Student: An exposed tryptophan marks one edge of a mostly helical site on this target, DNA polymerase III subunit beta.

The target sequence is: MNKNILSITGLNPNGLKETVVGLETLLASYQVYYNNLRGYHWHVRGPLFYELHAQFEKWYDATAEKIDEIAERLLQLEVTPENRMSILIGQSKIKETSKMTDPAQILPEILDNYKLLMALERETLRAAAEAGDEVTVALMGDFLAEQEKEIWMLTAYLN

The starting minibinder, our first template, is: DDNATSPEMRVIKKELYKKWRKYLDKHGVPATRAYFVANRGKYTENERILFFLFLIEYFEEAAQ

Predicted structure:
Amino acid sequence: MNKNILSITGLNPNGLKETVVGLETLLASYQVYYNNLRGYHWHVRGPLFYELHAQFEKWYDATAEKIDEIAERLLQLEVTPENRMSILIGQSKIKETSKMTDPAQILPEILDNYKLLMALERETLRAAAEAGDEVTVALMGDFLAEQEKEIWMLTAYLN
Amino acid sequence: DDNATSPEMRVIKKELYKKWRKYLDKHGVPATRAYFVANRGKYTENERILFFLFLIEYFEEAAQ
């Protein structure tokens, strides 16, 4: 006999619809972002190849951790996370990139992706707060804090 | 990872990281970033990339 997780944790399923949509959109967007970062890791060229090759790997490993955290949160909210790539591509706010080799093009693209991810995270945080879903609020807060620091560092390069 | 860079860039990286770390130890991170941005035009594209990598590595060390 299956137990209703939300009846035990005290969250109202009817109040969670926006939160779930936000988490689903984030999941899809991070999957595309993850794969784009793998492409940058393979394709980057130039005198800083090995530094950027290593850094893009650190970023896609960190992105894989965020993907897992989002998927596990969805499971805790009684939602099955999507794994079909064709569906995820359609749900993603981040678009696939192709064979980018120049760091001067890659790094601004990553900043544009952070802009989209930050907006999704803030909206998901707002919806979760309205629903009393403090665990999702904390998760979004952790993502936001980490990424604001990364954006601050990256904008030194572009600014 | 110093082993991943070209020989010329390895020398430049060591010199710049030393300079930036000395400034950072004296003035703090926000001041170091502001100093770099104010002088940004004096750096090549790769040297500007090195600065953002320098900041990432600094915060990774601090988190340990």
């Amino acid at each position: 006999m299956n137990k209703n997780i939300l009846s035990i944790t005290g969250l109202n399923p009817n109040g969670l619809k926006e939160t779930v949509v936000g988490l689903e959109t984030l999941l899809a967007s991070y999957q595309v972002y993850y794969n784009n970062l793998r492409g940058y890791h393979w394709h980057v060229r130039g005198p800083l190849f090995y530094e950027l090759h290593a850094q893009f790997e650190k970023w896609y490993d960190a992105t894989a951790e965020k993907i897992d955290e989002i998927a596990e949160r969805l499971l805790q909210l009684e939602v099955t996370p999507e794994n079909r790539m064709s569906i995820l591509i359609g749900q993603s706010k981040i678009k696939e990139t192709s064979k980018m080799t120049d760091p001067a093009q890659i790094l601004p693209e990553i900043l544009d992706n952070y802009k989209l991810l930050m907006a999704l995270e803030r909206e998901t945080l707002r919806a979760a707060a309205e629903a009393g879903d403090e665990v999702t609020v904390a998760l979004m807060g952790d993502f936001l804090a980490e990424q604001e620091k990364e954006i601050w560092m990256l904008t030194a390069y572009l600014n | 990872d110093d082993n991943a860079t070209s020989p010329e860039m390895r020398v430049i990286k060591k010199e710049l990281y030393k300079k930036w770390r000395k400034y950072l130890d004296k003035h703090g991170v926000p001041a170091t970033r502001a100093y770099f941005v104010a002088n940004r035009g004096k750096y090549t594209e790769n040297e500007r990339i090195l600065f953002f990598l320098f900041l990432i590595e600094y915060f990774e060390e601090a988190a340990q």

How should I read the outcomes?

Tutor: None of these binders has been made or assayed, so structures and binding effects alike are predictions. Each trial edits the template, meaning the best binder so far, and is compared with it.

Student: What happens with lysine 13 to histidine plus phenylalanine 59 to isoleucine?

Tutor: The pair is predicted to destabilize the complex greatly. A salt bridge to the target's Glu51 becomes a hydrogen bond. Phe59 lies against target Lys149, Trp152 and Met153, whereas isoleucine reaches only Met153. Either loss could matter.

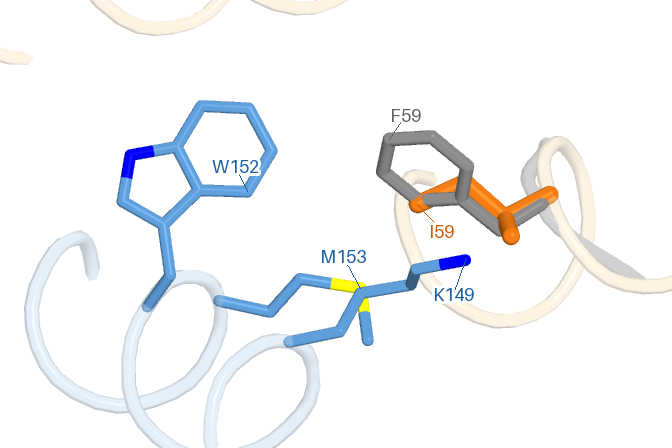
Phenylalanine 59 to isoleucine beside Lys149, Trp152 and Met153, with the old side chain gray, the new orange and target residues blue. Here and below, any dashes link polar atoms that lie close in one sampled model; a bond that most other predictions lack is treated as absent in the text.

Student: And leucine 53 to phenylalanine?

Tutor: The predicted effect is negative. From the binder's third helix, both side chains touch target Glu51, Leu52 and Gln55, but binder Ile49 loses contact with Leu52. The ring may crowd a space that suits leucine.

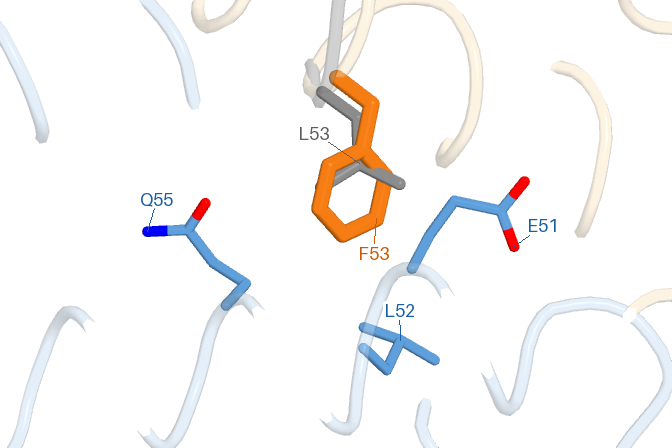
Leucine 53 to phenylalanine, with target Glu51, Leu52 and Gln55.

Student: What about threonine 5 to leucine with leucine 53 to histidine?

Tutor: This is predicted to be very damaging. Thr5 normally hydrogen-bonds to target Glu51, and Leu53 sits against that same residue. The variant cannot be placed reliably, so its contacts are unknown.

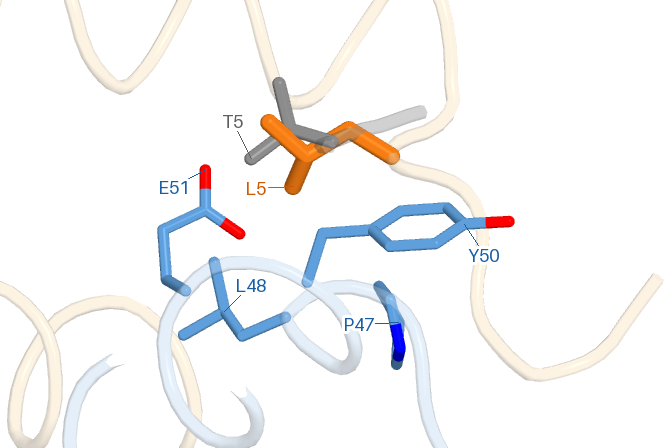
Threonine 5 to leucine, overlaid on the template's pose near target Pro47, Tyr50 and Glu51.

Student: Arginine 40 to tyrosine with leucine 53 to lysine?

Tutor: The predicted effect is strongly negative, with no dependable binding arrangement. Arg40's hydrogen bond to the target's Asn159 backbone is at risk, and lysine would bring charge beside target Leu52. Neither explanation is isolated.

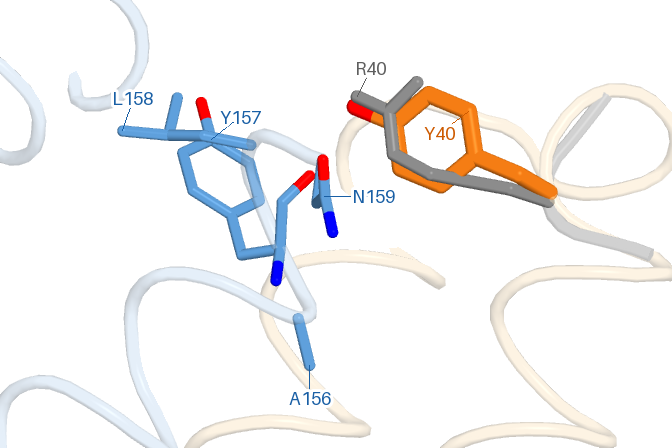
Arginine 40 to tyrosine, overlaid on the template's pose near target Leu158 and Asn159.

Student: How does threonine 5 to phenylalanine fare?

Tutor: It is predicted to be tolerated, with no clear change, so the template stays. This loop residue trades its hydrogen bond to target Glu51 for contact with Tyr50, apparently an even exchange.

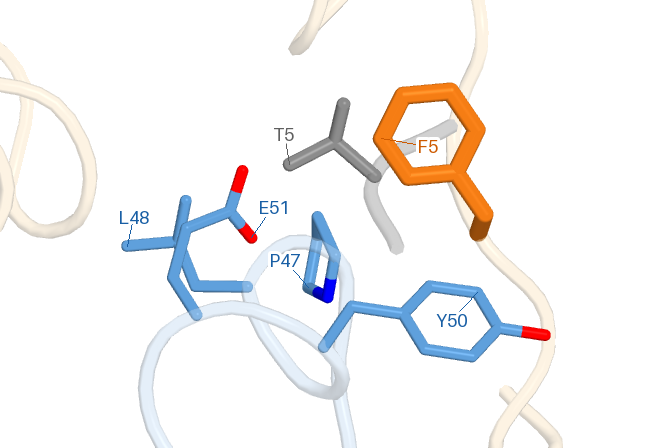
Threonine 5 to phenylalanine, near target Tyr50 and Glu51.

Student: And serine 6 to isoleucine?

Tutor: That edit is predicted to stabilize the complex, and it enters the template. Serine, in the first helix, only grazes target Pro47, while isoleucine rests against both Pro47 and Tyr50. Covering those rings with a nonpolar side chain probably explains the gain.

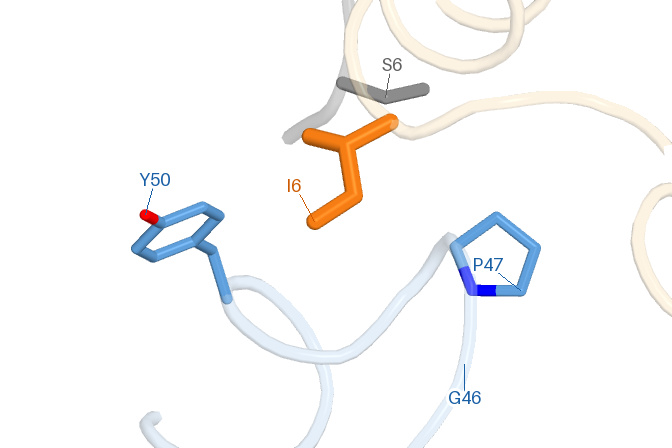
Serine 6 to isoleucine, with target Gly46, Pro47 and Tyr50.

Student: What does arginine 33 to serine do?

Tutor: It is predicted to be damaging. From the second helix, arginine lies along target Trp152 and Ala156, hydrogen-bonding to Thr155 and the Trp152 backbone. Serine loses both bonds and seems too short to cover this surface.

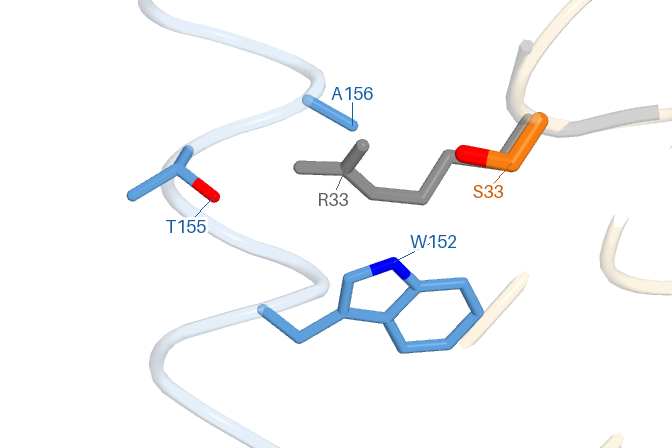
Arginine 33 to serine, with target Trp152, Thr155 and Ala156.

Student: What about arginine 33 to tryptophan with asparagine 46 to valine?

Tutor: Together they are predicted to destabilize the complex. Tryptophan keeps the bond to the target's Trp152 backbone but loses the one to Thr155. Valine touches target Pro47 as well as Leu48. The missing bond may matter, though either edit could be responsible.

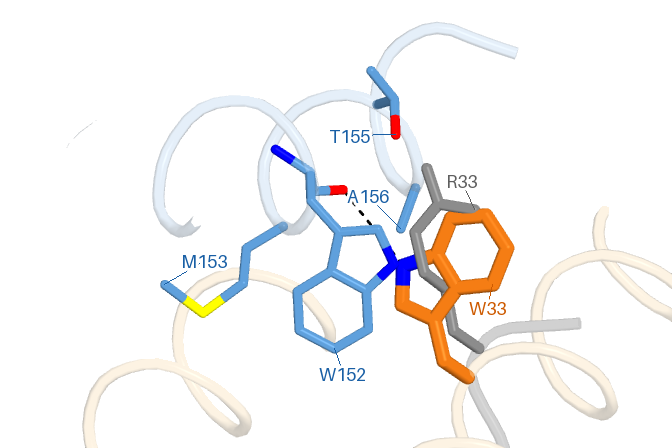
Arginine 33 to tryptophan, with target Trp152, Thr155 and Ala156.

Student: Arginine 48 to tyrosine with glutamate 60 to tyrosine?

Tutor: A large negative effect is predicted. Position 48 still meets target Tyr157, but position 60 gives up its salt bridge to target Lys58 and finds no lasting partner. Losing that charge pair plausibly contributes.

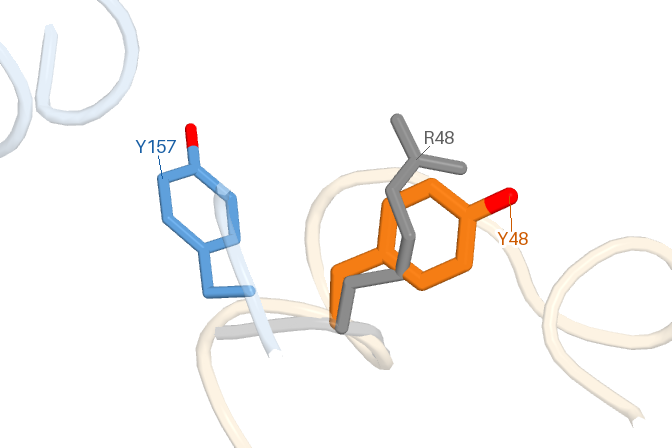
Arginine 48 to tyrosine, beside target Tyr157.

Student: And methionine 9 to glutamine?

Tutor: The edit is predicted to be damaging. Both side chains reach target Pro47 and Leu48, so the likely difference is chemical: a polar amide suits this greasy loop less well than methionine does.

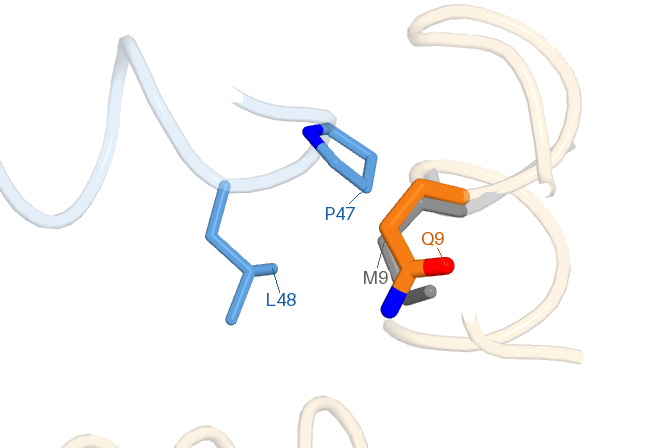
Methionine 9 to glutamine, with target Pro47 and Leu48.

Student: How about leucine 55 to tyrosine with glutamate 60 to alanine?

Tutor: The predicted effect is negative. Tyrosine keeps leucine's contact with target Met153, but alanine cannot pair with Lys58. Binder Leu53 and Ile56 also lose touch with target Glu51 and Gln55, respectively, so the cost may be spread out.

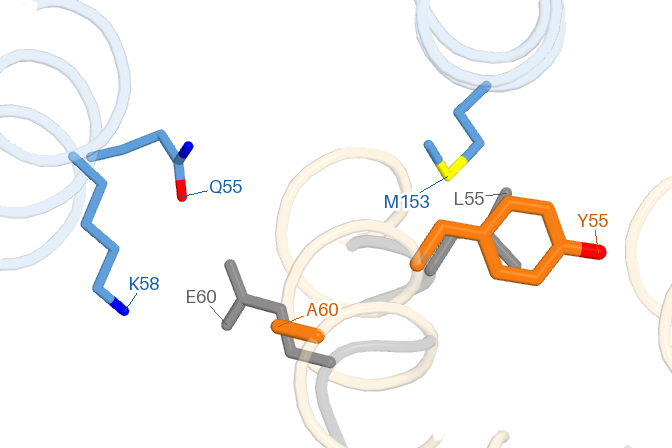
Leucine 55 to tyrosine and glutamate 60 to alanine, with target Gln55, Lys58 and Met153.

Student: Phenylalanine 51 to valine?

Tutor: This is predicted to destabilize the complex. The ring covers target Ala156, which valine hardly reaches. So small a target residue probably needs a large partner to fill the gap.

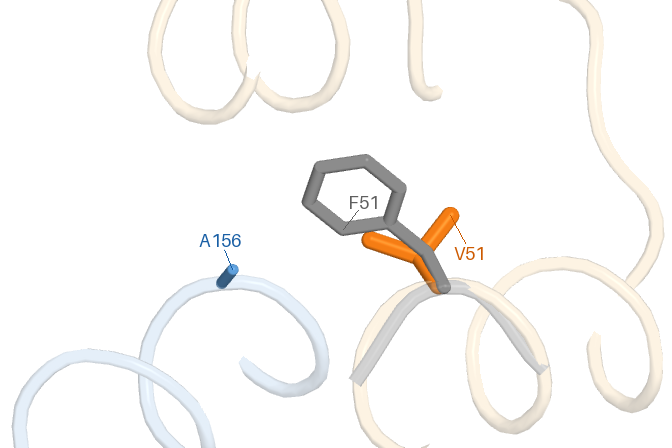
Phenylalanine 51 to valine, beside target Ala156.

Student: What comes of arginine 33 to tyrosine with isoleucine 56 to glutamine?

Tutor: The combination is predicted to be damaging. Tyrosine preserves arginine's contacts, while glutamine still touches target Gln55 and Met153 and adds a hydrogen bond to Glu150. These contacts do not explain the decline.

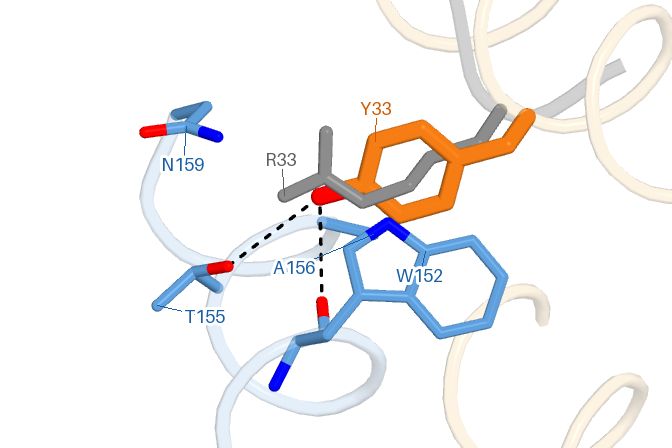
Arginine 33 to tyrosine, with target Trp152, Thr155 and Ala156.

Student: And isoleucine 6 to glutamine with arginine 48 to tyrosine?

Tutor: They are predicted to destabilize the complex severely. Glutamine stays against target Pro47 and Tyr50 and bonds to the Gly46 backbone, while tyrosine still meets target Tyr157. Lost nonpolar character at 6 or lost charge at 48 might be the cause. Both variants with Tyr48 fare badly, but it never appears alone.

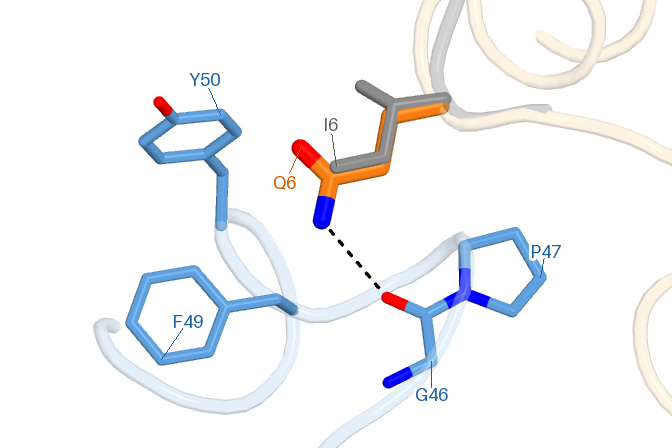
Isoleucine 6 to glutamine, with target Gly46, Pro47 and Tyr50.

Student: What about proline 30 to valine with glutamate 57 to aspartate?

Tutor: The pair is predicted to be advantageous, and both edits join the template. Position 30 only brushes target Trp152 before and after, and position 57 has no consistent target partner. Direct contacts offer no explanation, and neither edit can take the credit alone.

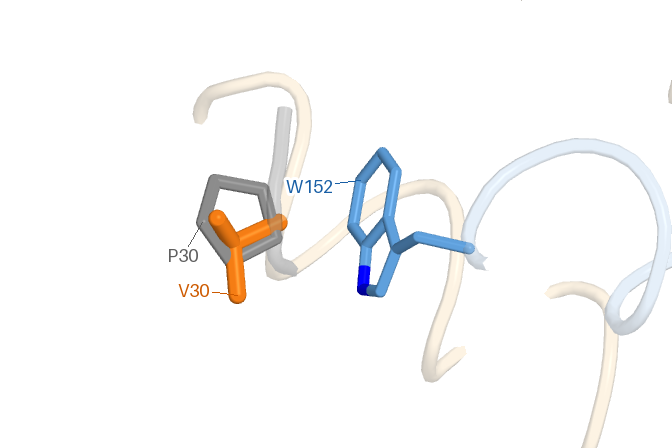
Proline 30 to valine, near target Trp152.

Student: Threonine 5 to phenylalanine with valine 37 to tyrosine?

Tutor: The predicted effect is strongly negative. Position 5 loses a faint contact with target Pro47. Position 37 leaves target Ala156 for Asn159, bonding to its backbone. Since Phe5 is tolerated on an earlier template, tyrosine's bulk is the likelier cause, though that is an inference.

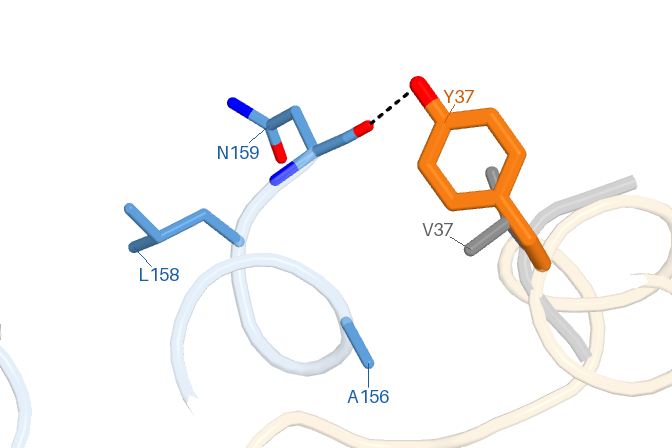
Valine 37 to tyrosine, with target Ala156, Leu158 and Asn159.

Student: How does leucine 55 to isoleucine fare with phenylalanine 59 to asparagine?

Tutor: That variant is predicted to be damaging. Both positions still touch target Met153, but position 59 loses Lys149 and Trp152. This echoes isoleucine at 59 and suggests that the ring's breadth matters, although neither trial isolates it.

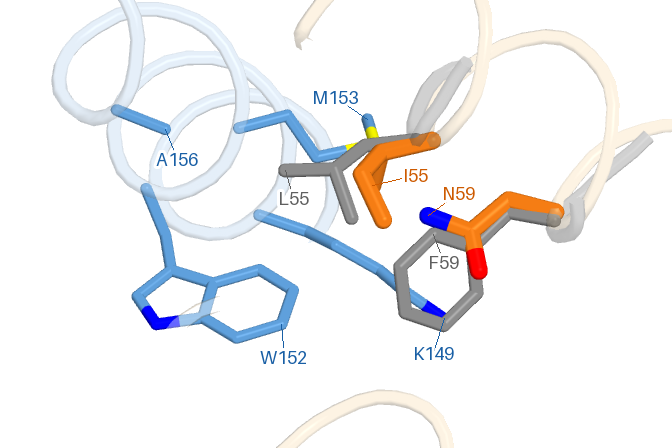
Leucine 55 to isoleucine and phenylalanine 59 to asparagine, with target Lys149, Trp152 and Met153.

Student: And lysine 13 to arginine with phenylalanine 51 to tyrosine?

Tutor: These edits are predicted to destabilize the complex. The salt bridge to target Glu51 and the contact with Ala156 both survive, leaving the cause unclear.

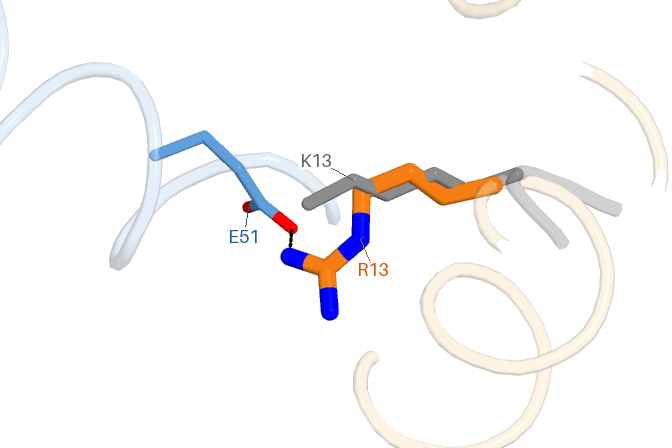
Lysine 13 to arginine, beside target Glu51.

Student: Which design comes out best?

Tutor: The one combining serine 6 to isoleucine, proline 30 to valine and glutamate 57 to aspartate. Relative to the start, these edits are predicted to stabilize the complex greatly, and the interface is modelled with confidence.

Its sequence is: DDNATIPEMRVIKKELYKKWRKYLDKHGVVATRAYFVANRGKYTENERILFFLFLIDYFEEAAQ

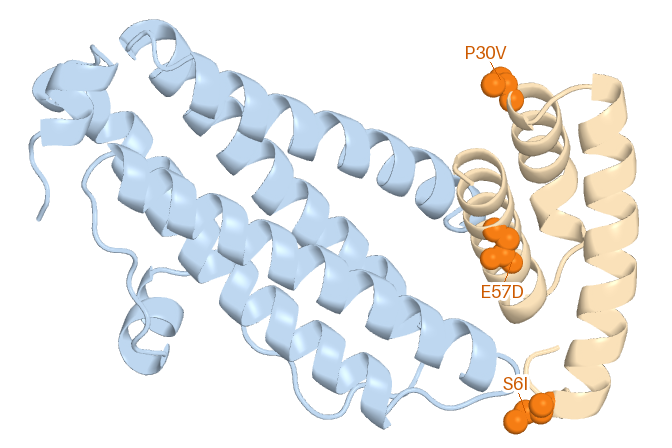
The whole final complex, with the target pale blue, the binder pale orange and side chains that differ from the start as orange spheres.

Student: So what does this target want from a binder?

Tutor: The predictions favor a nonpolar face on the binder's third helix. Ile49, Phe52 and Leu53 cover the patch around target Leu48, Leu52 and Trp59, while binder Leu55, Ile56 and Phe59 surround target Met153. Leucine is preferred to phenylalanine at 53, and phenylalanine to valine at 51, opposite target Ala156. On the first helix, nonpolar Ile6 and Met9 suit the target's surface around Pro47.

Around that core, they favor long polar side chains: Arg33 bonding to target Thr155 and the Trp152 backbone, Lys13 pairing with target Glu51, and Glu60 with target Lys58. Support for the salt bridges comes from paired edits, as does that for keeping Val37, Arg48, Phe59, and Val30 with Asp57.

They disfavor shrinking 33 or 51, putting an amide at 9 and, less certainly, placing polar residues at 53 or tyrosine at 37 or 48. They also give no reason to trade a well-fitting nonpolar side chain for an extra hydrogen bond.